Engineer: How does a nanobody hold a site made of exposed strand edges and loops, where backbone polar groups lie beside greasy side chains? The target is a Campylobacter thermonuclease family protein.

Target: MIDGDTLDILSVRGQERVRIYGIDAPELGQEFGLQSKTYLQQLVLNQKLTIFYKDKDRYDRIVARITRREEDVGKRLVSEGYAWAYWAKNYELEQMKAKEQKKGLWRAKNPKEPSKWRKANR

Starting nanobody: QVQLQESGGGLVQPGGSLRLSCAASGFTLSSYNVGWFRQAPGKEREFVAASIRSRGTTNYADSVKGRFTISTDNAKNTVYLQMNSLNSGDTAVYYCAAWEPRPLRGGPLVISNYWGQGTQVTVSS

The predicted pose of the binder on its target:
Amino acid sequence: MIDGDTLDILSVRGQERVRIYGIDAPELGQEFGLQSKTYLQQLVLNQKLTIFYKDKDRYDRIVARITRREEDVGKRLVSEGYAWAYWAKNYELEQMKAKEQKKGLWRAKNPKEPSKWRKANR
Amino acid sequence: QVQLQESGGGLVQPGGSLRLSCAASGFTLSSYNVGWFRQAPGKEREFVAASIRSRGTTNYADSVKGRFTISTDNAKNTVYLQMNSLNSGDTAVYYCAAWEPRPLRGGPLVISNYWGQGTQVTVSS
């Protein structure tokens, strides 16, 4: 299953869930959530990916930086307005540029942070 | 230009049987773990069956054990799913998948996961 910042992979250990480090995408029920999921799916489906392990979260997901053809997937998502920069600091410039250019989710007048949306929609 | 192509889906009566095929091109299927997944309307994709090359074993979801059998024909570069005693709970789009059997040798994990486009199986009276 894929949403805008999480994908399932098949490894030697079976099916594993990977959360992309440093970003936070709109939830599937949130405005732009389906678009974020679709963009990630188009970017990574049937592609060779390199996964740089960072941690495991409390939901037993692998937290990782991911590249495709040496391009940082998280960076691409933030740069094109399909996810917010989150905690990583590495993507703050990319988010600022995406906001200025009104890319993707930044076309909305007051886009809501996914974390705030999650709290409001528990 | 790697491709997996499923076939063999269709309409079948409860209690009936169906065999799905998944032909691989652009890579040698016997070098990969292979498996079947399915997605019913409104549900997440779920595991059905896998043939694990590194251990020479097969695994099945509990809901299909004893009814479904995964097999391969290396000469035809094809994996099959034999589905017997079908019921309405088996209605779904069935996807085949292939993934690399080798563990990463220290450093980042490199993943190649290949999926087919799916074939519809419908079990109805």
């Amino acid at each position: 299953m894929i949403d805008g910042d999480t994908l399932d992979i098949l490894s030697v250990r079976g099916q594993e869930r990977v959360r992309i480090y440093g970003i936070d995408a709109p939830e599937l029920g949130q405005e732009f959530g389906l678009q974020s999921k679709t963009y990630l799916q188009q970017l990574v489906l049937n592609q060779k990916l390199t996964i740089f392990y960072k941690d495991k979260d409390r939901y037993d997901r692998i937290v990782a930086r991911i590249t495709r053809r040496e391009e940082d997937v998280g960076k691409r998502l933030v740069s094109e307005g399909y996810a917010w920069a989150y905690w990583a600091k590495n993507y703050e410039l990319e988010q600022m540029k995406a906001k200025e250019q009104k890319k993707g989710l930044w076309r909305a007048k007051n886009p809501k942070e996914p974390s705030k949306w999650r709290k409001a929609n528990r | 230009q790697v491709q997996l192509q499923e076939s063999g889906g269709g309409l079948v009566q409860p209690g009936g049987s169906l065999r799905l095929s998944c032909a691989a091109s652009g890579f040698t299927l016997s070098s990969y773990n292979v498996g079947w997944f399915r997605q019913a309307p409104g549900k997440e994709r779920e595991f059905v069956a896998a043939s694990i090359r590194s251990r020479g074993t097969t695994n099945y979801a509990d809901s299909v054990k004893g009814r479904f059998t995964i097999s391969t024909d290396n000469a035809k570069n094809t994996v099959y799913l034999q589905m017997n005693s079908l019921n309405s709970g088996d209605t779904a789009v069935y996807y085949c998948a292939a993934w690399e059997p080798r563990p990463l040798r220290g450093g980042p994990l490199v993943i190649s996961n290949y999926w087919g486009q799916g074939t519809q199986v419908t079990v109805s009276s």

Analyst: It has to replace the water on those polar groups while covering the hydrocarbon, here mainly with its CDR3 loop. Every structure and binding effect discussed is a computational prediction, not a measurement. Numbering is sequential along each chain, not an antibody scheme.

Engineer: The first round combines three binder substitutions, P108Y, I111H and N113L. P108 rests on target T50 and F52. I111 contacts I9 and I51 and pairs backbones with L49. N113 lies against L10, hydrogen-bonding to its backbone. Tighter or looser?

Analyst: Looser, by prediction. No reliable pose emerges, and the three effects cannot be separated.

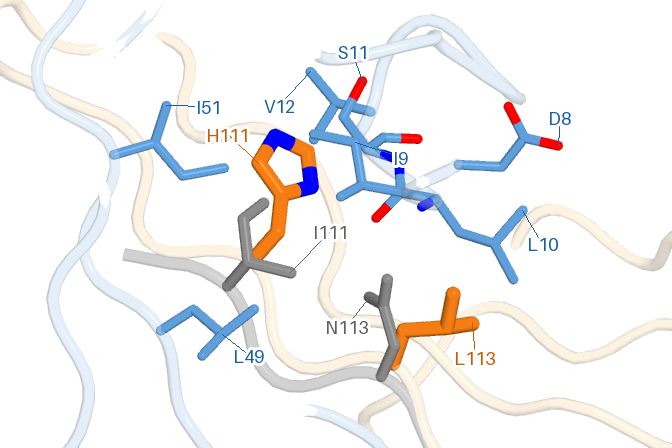
I111H and N113L laid onto the earlier pose near target I9, L10 and I51, with old side chains gray, new ones orange and target residues blue. Each close-up shows one of several predicted models, with close polar atoms joined by dashes; the text goes by what most predictions agree on, which may be fewer bonds.

Engineer: True or false: N113D alone, changing the residue bonded to target L10, favors binding.

Analyst: False; predicted binding weakens, with no dependable pose. Aspartate has a similar shape but lacks the amide's hydrogen-bond donor, which may be what the backbone needs.

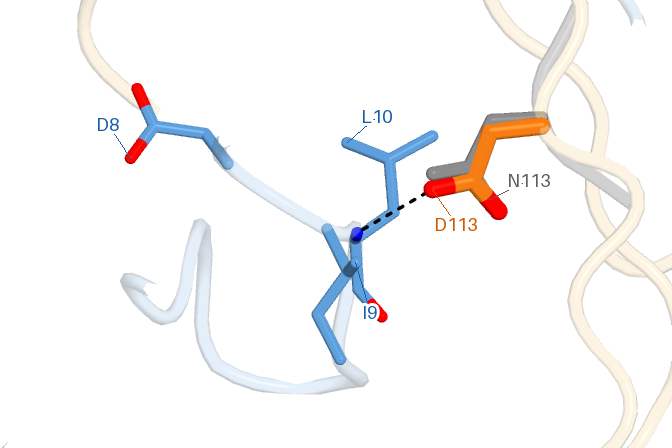
N113D beside target D8, I9 and L10.

Engineer: Would N113W, at that same L10 contact, hurt the grip?

Analyst: Yes, it is expected to, and the pose is again uncertain. Both replacements suggest a preference for a small, neutral amide.

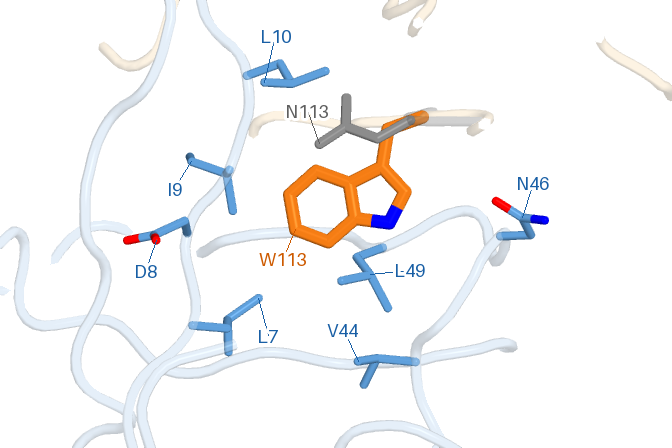
N113W near target I9, L10 and L49.

Engineer: Binder A97 and P101 graze target L10 and V12 respectively, while Y114 leans on N46. Which way do A97P, P101D and Y114D push binding?

Analyst: Downward, in the prediction, without a trustworthy pose. A backbone-constraining proline, added charge or the lost ring could each contribute.

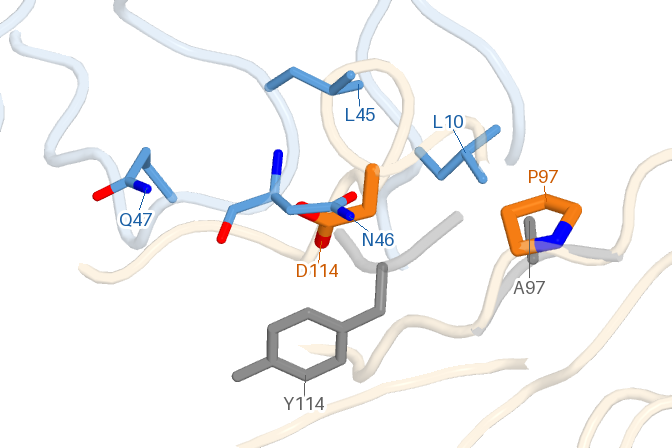
Y114D and A97P laid onto the earlier pose near target L10 and N46.

Engineer: Does P108S, replacing the proline against target T50 and F52, affect binding?

Analyst: It seems to: predicted binding improves greatly, making this the baseline. S108 hydrogen-bonds to the backbone of target Y53. Binder P101 settles onto S11 and V12, while W99 loses its packing on S11. Removing the rigid proline may let the loop seat better.

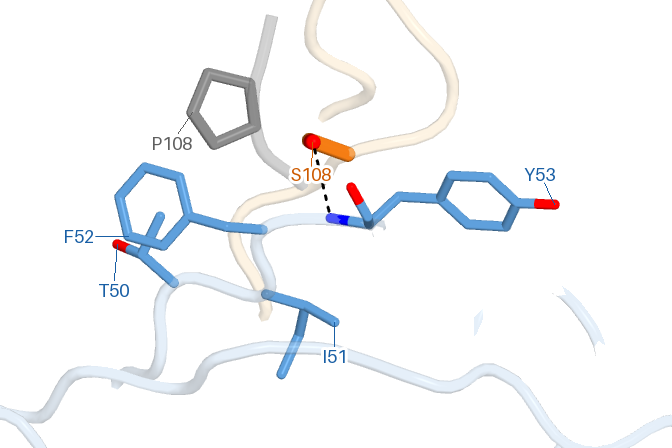
P108S beside target T50, F52 and Y53.

Engineer: Now R55Y, S108A and Y114H. Binder R55, in CDR2, has no steady contact, S108 bonds to Y53, and Y114 meets N46. Tighter or looser than the baseline?

Analyst: Looser, as modelled. A108 contacts F52 without the Y53 bond, H114 only brushes N46, and Y55 skims V12. Binder W99 regains S11, but L109 loses its packing on I51. No single cause is isolated.

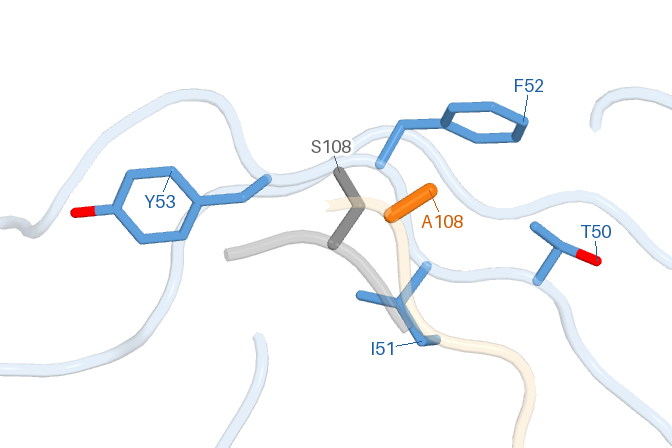
S108A beside target F52 and Y53.

Engineer: Binder I111 nestles among target I9, L49 and I51, pairing backbones with L49. True or false: I111W favors binding.

Analyst: False; the predicted loss is large, and no convincing pose remains. The indole is probably too bulky to fit while the backbones stay paired.

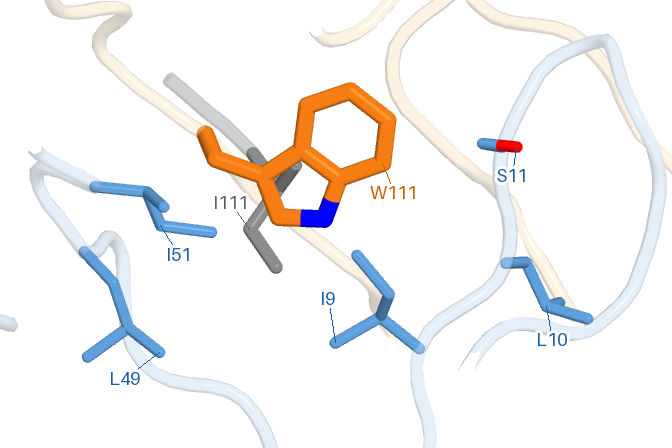
I111W among target I9, L49 and I51.

Engineer: Would Y114N, removing the ring against target N46, hurt the grip?

Analyst: Yes, severely, in the prediction, leaving the pose unresolved. A short amide likely cannot cover this loop as a broad ring does.

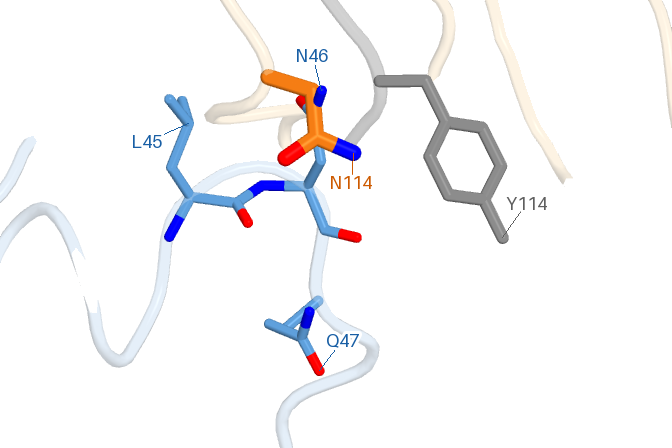
Y114N laid onto the earlier pose near target L45, N46 and Q47.

Engineer: Binder S112 hardly reaches target K48. Which way does S112N push binding?

Analyst: Sharply downward, as computed, with no secure pose. So slight a contact does not explain that; serine may help shape the loop.

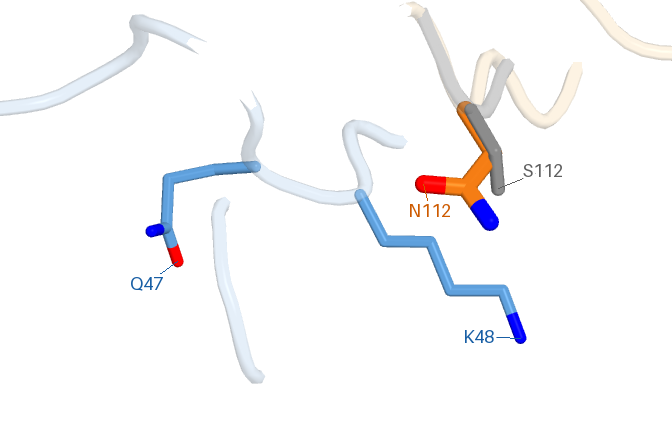
S112N beside target Q47 and K48.

Engineer: Take W99R, G106A and S112R. Binder W99 covers target L10, G106 brushes Y53, and S112 skims K48. Do they affect binding?

Analyst: They seem to: predicted binding falls steeply, and the placement is unreliable. Trading an aromatic for a charge beside leucine could be costly, as could arginine near lysine, but neither is tested alone.

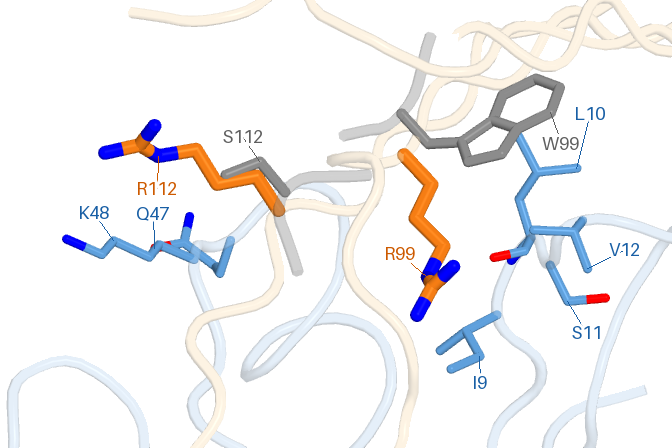
W99R and S112R near target L10, S11 and K48.

Engineer: Binder G107 only grazes target Y53. Is G107V tighter or looser?

Analyst: Much looser, by prediction, with no credible pose. The contacts say little, but glycine may allow a turn that branched valine resists.

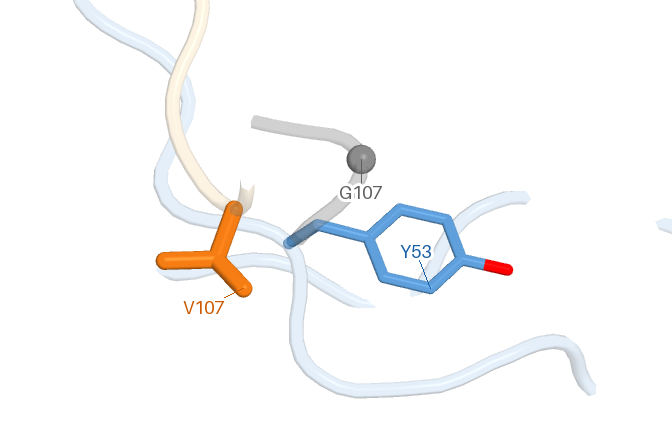
G107V beside target Y53.

Engineer: Binder S108 bonds to target Y53, L109 touches and pairs backbones with I51, and Y114 rests on N46. True or false: S108D, L109F and Y114W together favor binding.

Analyst: True, as modelled, and all three enter the baseline. D108 keeps the Y53 bond and adds F52. F109 keeps the pairing and spreads across I9, I51 and I62, while W114 reaches both N46 and Q47. Broader coverage plausibly helps, though the credit cannot be divided.

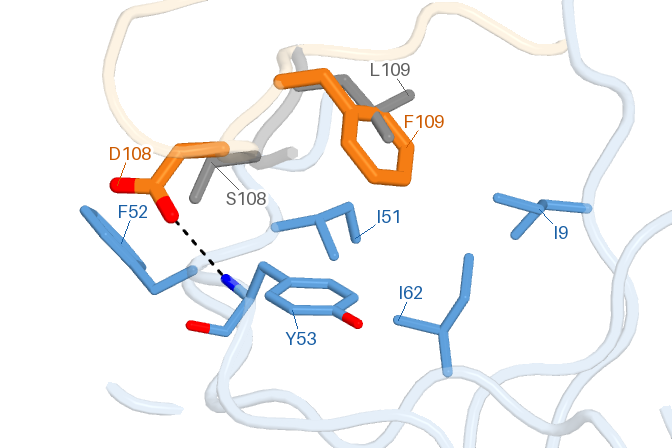
L109F and S108D near target I9, I51, F52, Y53 and I62.

Engineer: Would F109R, replacing the ring on those three target isoleucines, hurt the grip?

Analyst: Yes, the expected loss is large. R109 keeps the backbone bond to I51 but none of the packing. Binder D108 loses its Y53 bond and P101 leaves S11 and V12, though P103 gains V12. A charged side chain probably suits this greasy patch poorly.

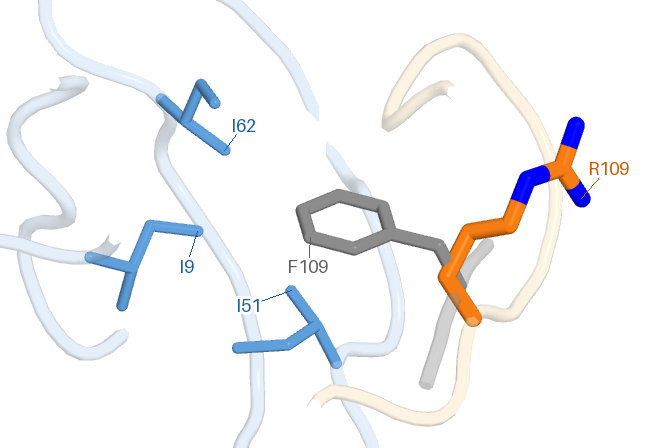
F109R near target I9, I51 and I62.

Engineer: Binder P101 sits against target S11 and V12. Which way does P101Q push binding?

Analyst: Upward, in the prediction, so it joins the baseline. Q101 stays against V12 and hydrogen-bonds to its backbone, which may explain the gain. Binder I111 trades I9 for S11, W114 adds K48, and F109 gives up I62.

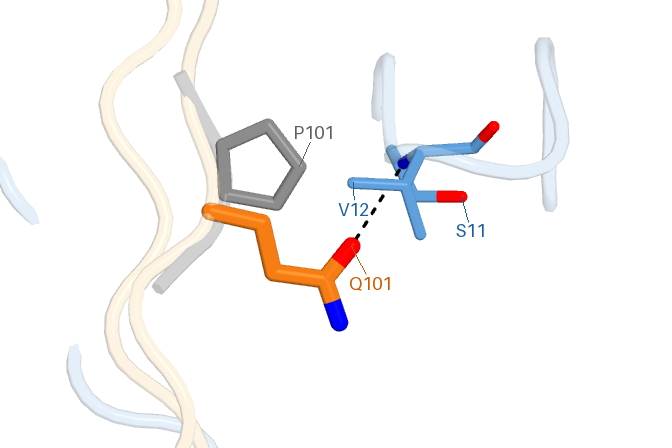
P101Q beside target S11 and V12.

Engineer: Binder F109 now covers target I9 and I51, still pairing backbones with I51. Does F109P affect binding?

Analyst: It seems to: computed binding weakens. P109 retains both I51 interactions but misses I9. Binder D108 loses its Y53 bond, I111 loses packing on L49, and V110 shifts from K48 to T50. A smaller, backbone-locking ring probably covers less and disturbs its neighbors.

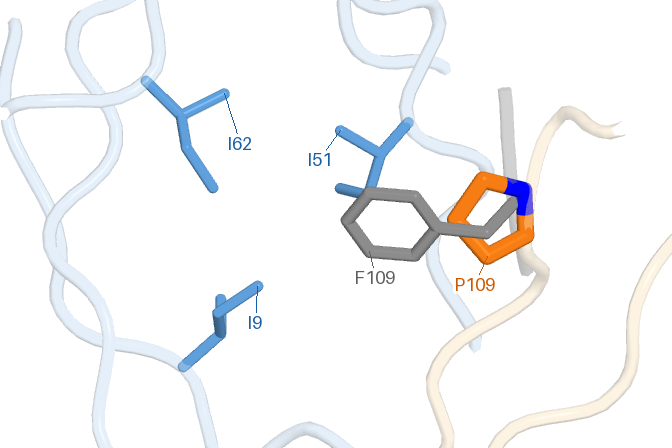
F109P near target I9, I51 and I62.

Engineer: Binder D108 touches target F52 and bonds to Y53. Is D108T tighter or looser?

Analyst: Neither; predicted binding is about the same, and D108 stays. T108 keeps F52 without the Y53 bond, so neither that bond nor the charge looks essential. That fits the idea that the earlier gain here came partly from removing proline.

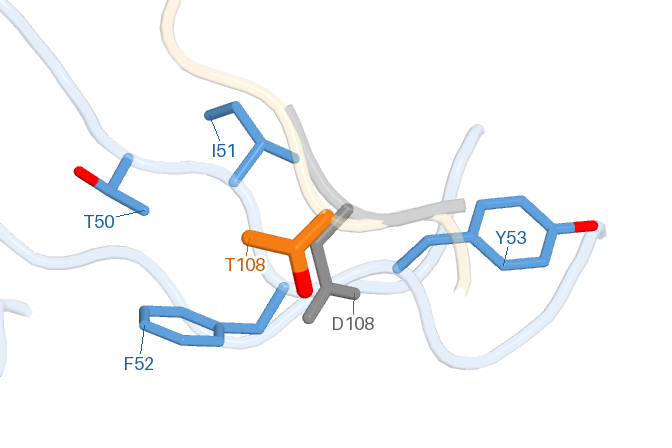
D108T beside target F52 and Y53.

Engineer: Which design is best overall?

Analyst: The one carrying P101Q, P108D, L109F and Y114W. Its modelled interface is confident, and it is predicted to bind far better than the start.

Final nanobody: QVQLQESGGGLVQPGGSLRLSCAASGFTLSSYNVGWFRQAPGKEREFVAASIRSRGTTNYADSVKGRFTISTDNAKNTVYLQMNSLNSGDTAVYYCAAWEQRPLRGGDFVISNWWGQGTQVTVSS

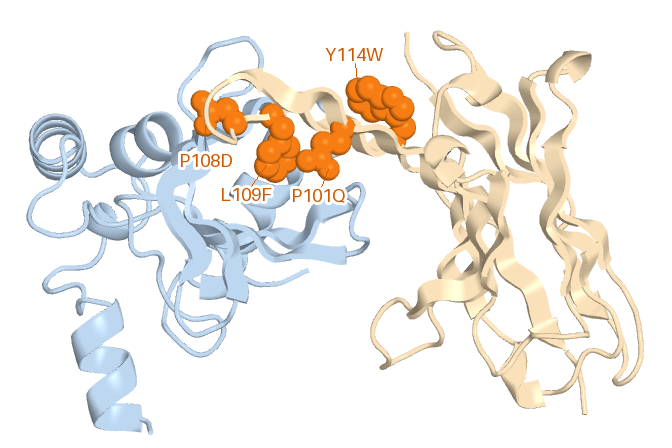
The final complex, with the target pale blue, the binder pale orange and side chains that differ from the start as orange spheres.

Engineer: So what does this target want from a binder?

Analyst: The predictions favor backbone pairing with target I51 and L49 through binder positions 109 and 111, with a sizeable hydrophobe such as phenylalanine at 109 and isoleucine at 111. They favor amides at 101 and 113, bonded to the backbones of target V12 and L10, a small polar residue at 108, and a large aromatic at 114 over target N46 to K48. Binder F37, W99 and W115 surround target L10, and V110 rests on K48, though none is varied alone.

They disfavor proline at 108 or 109, arginine at 109, tryptophan at 111, and aspartate or tryptophan at 113. Enlarging G107 or S112 also looks costly, however little they touch the target.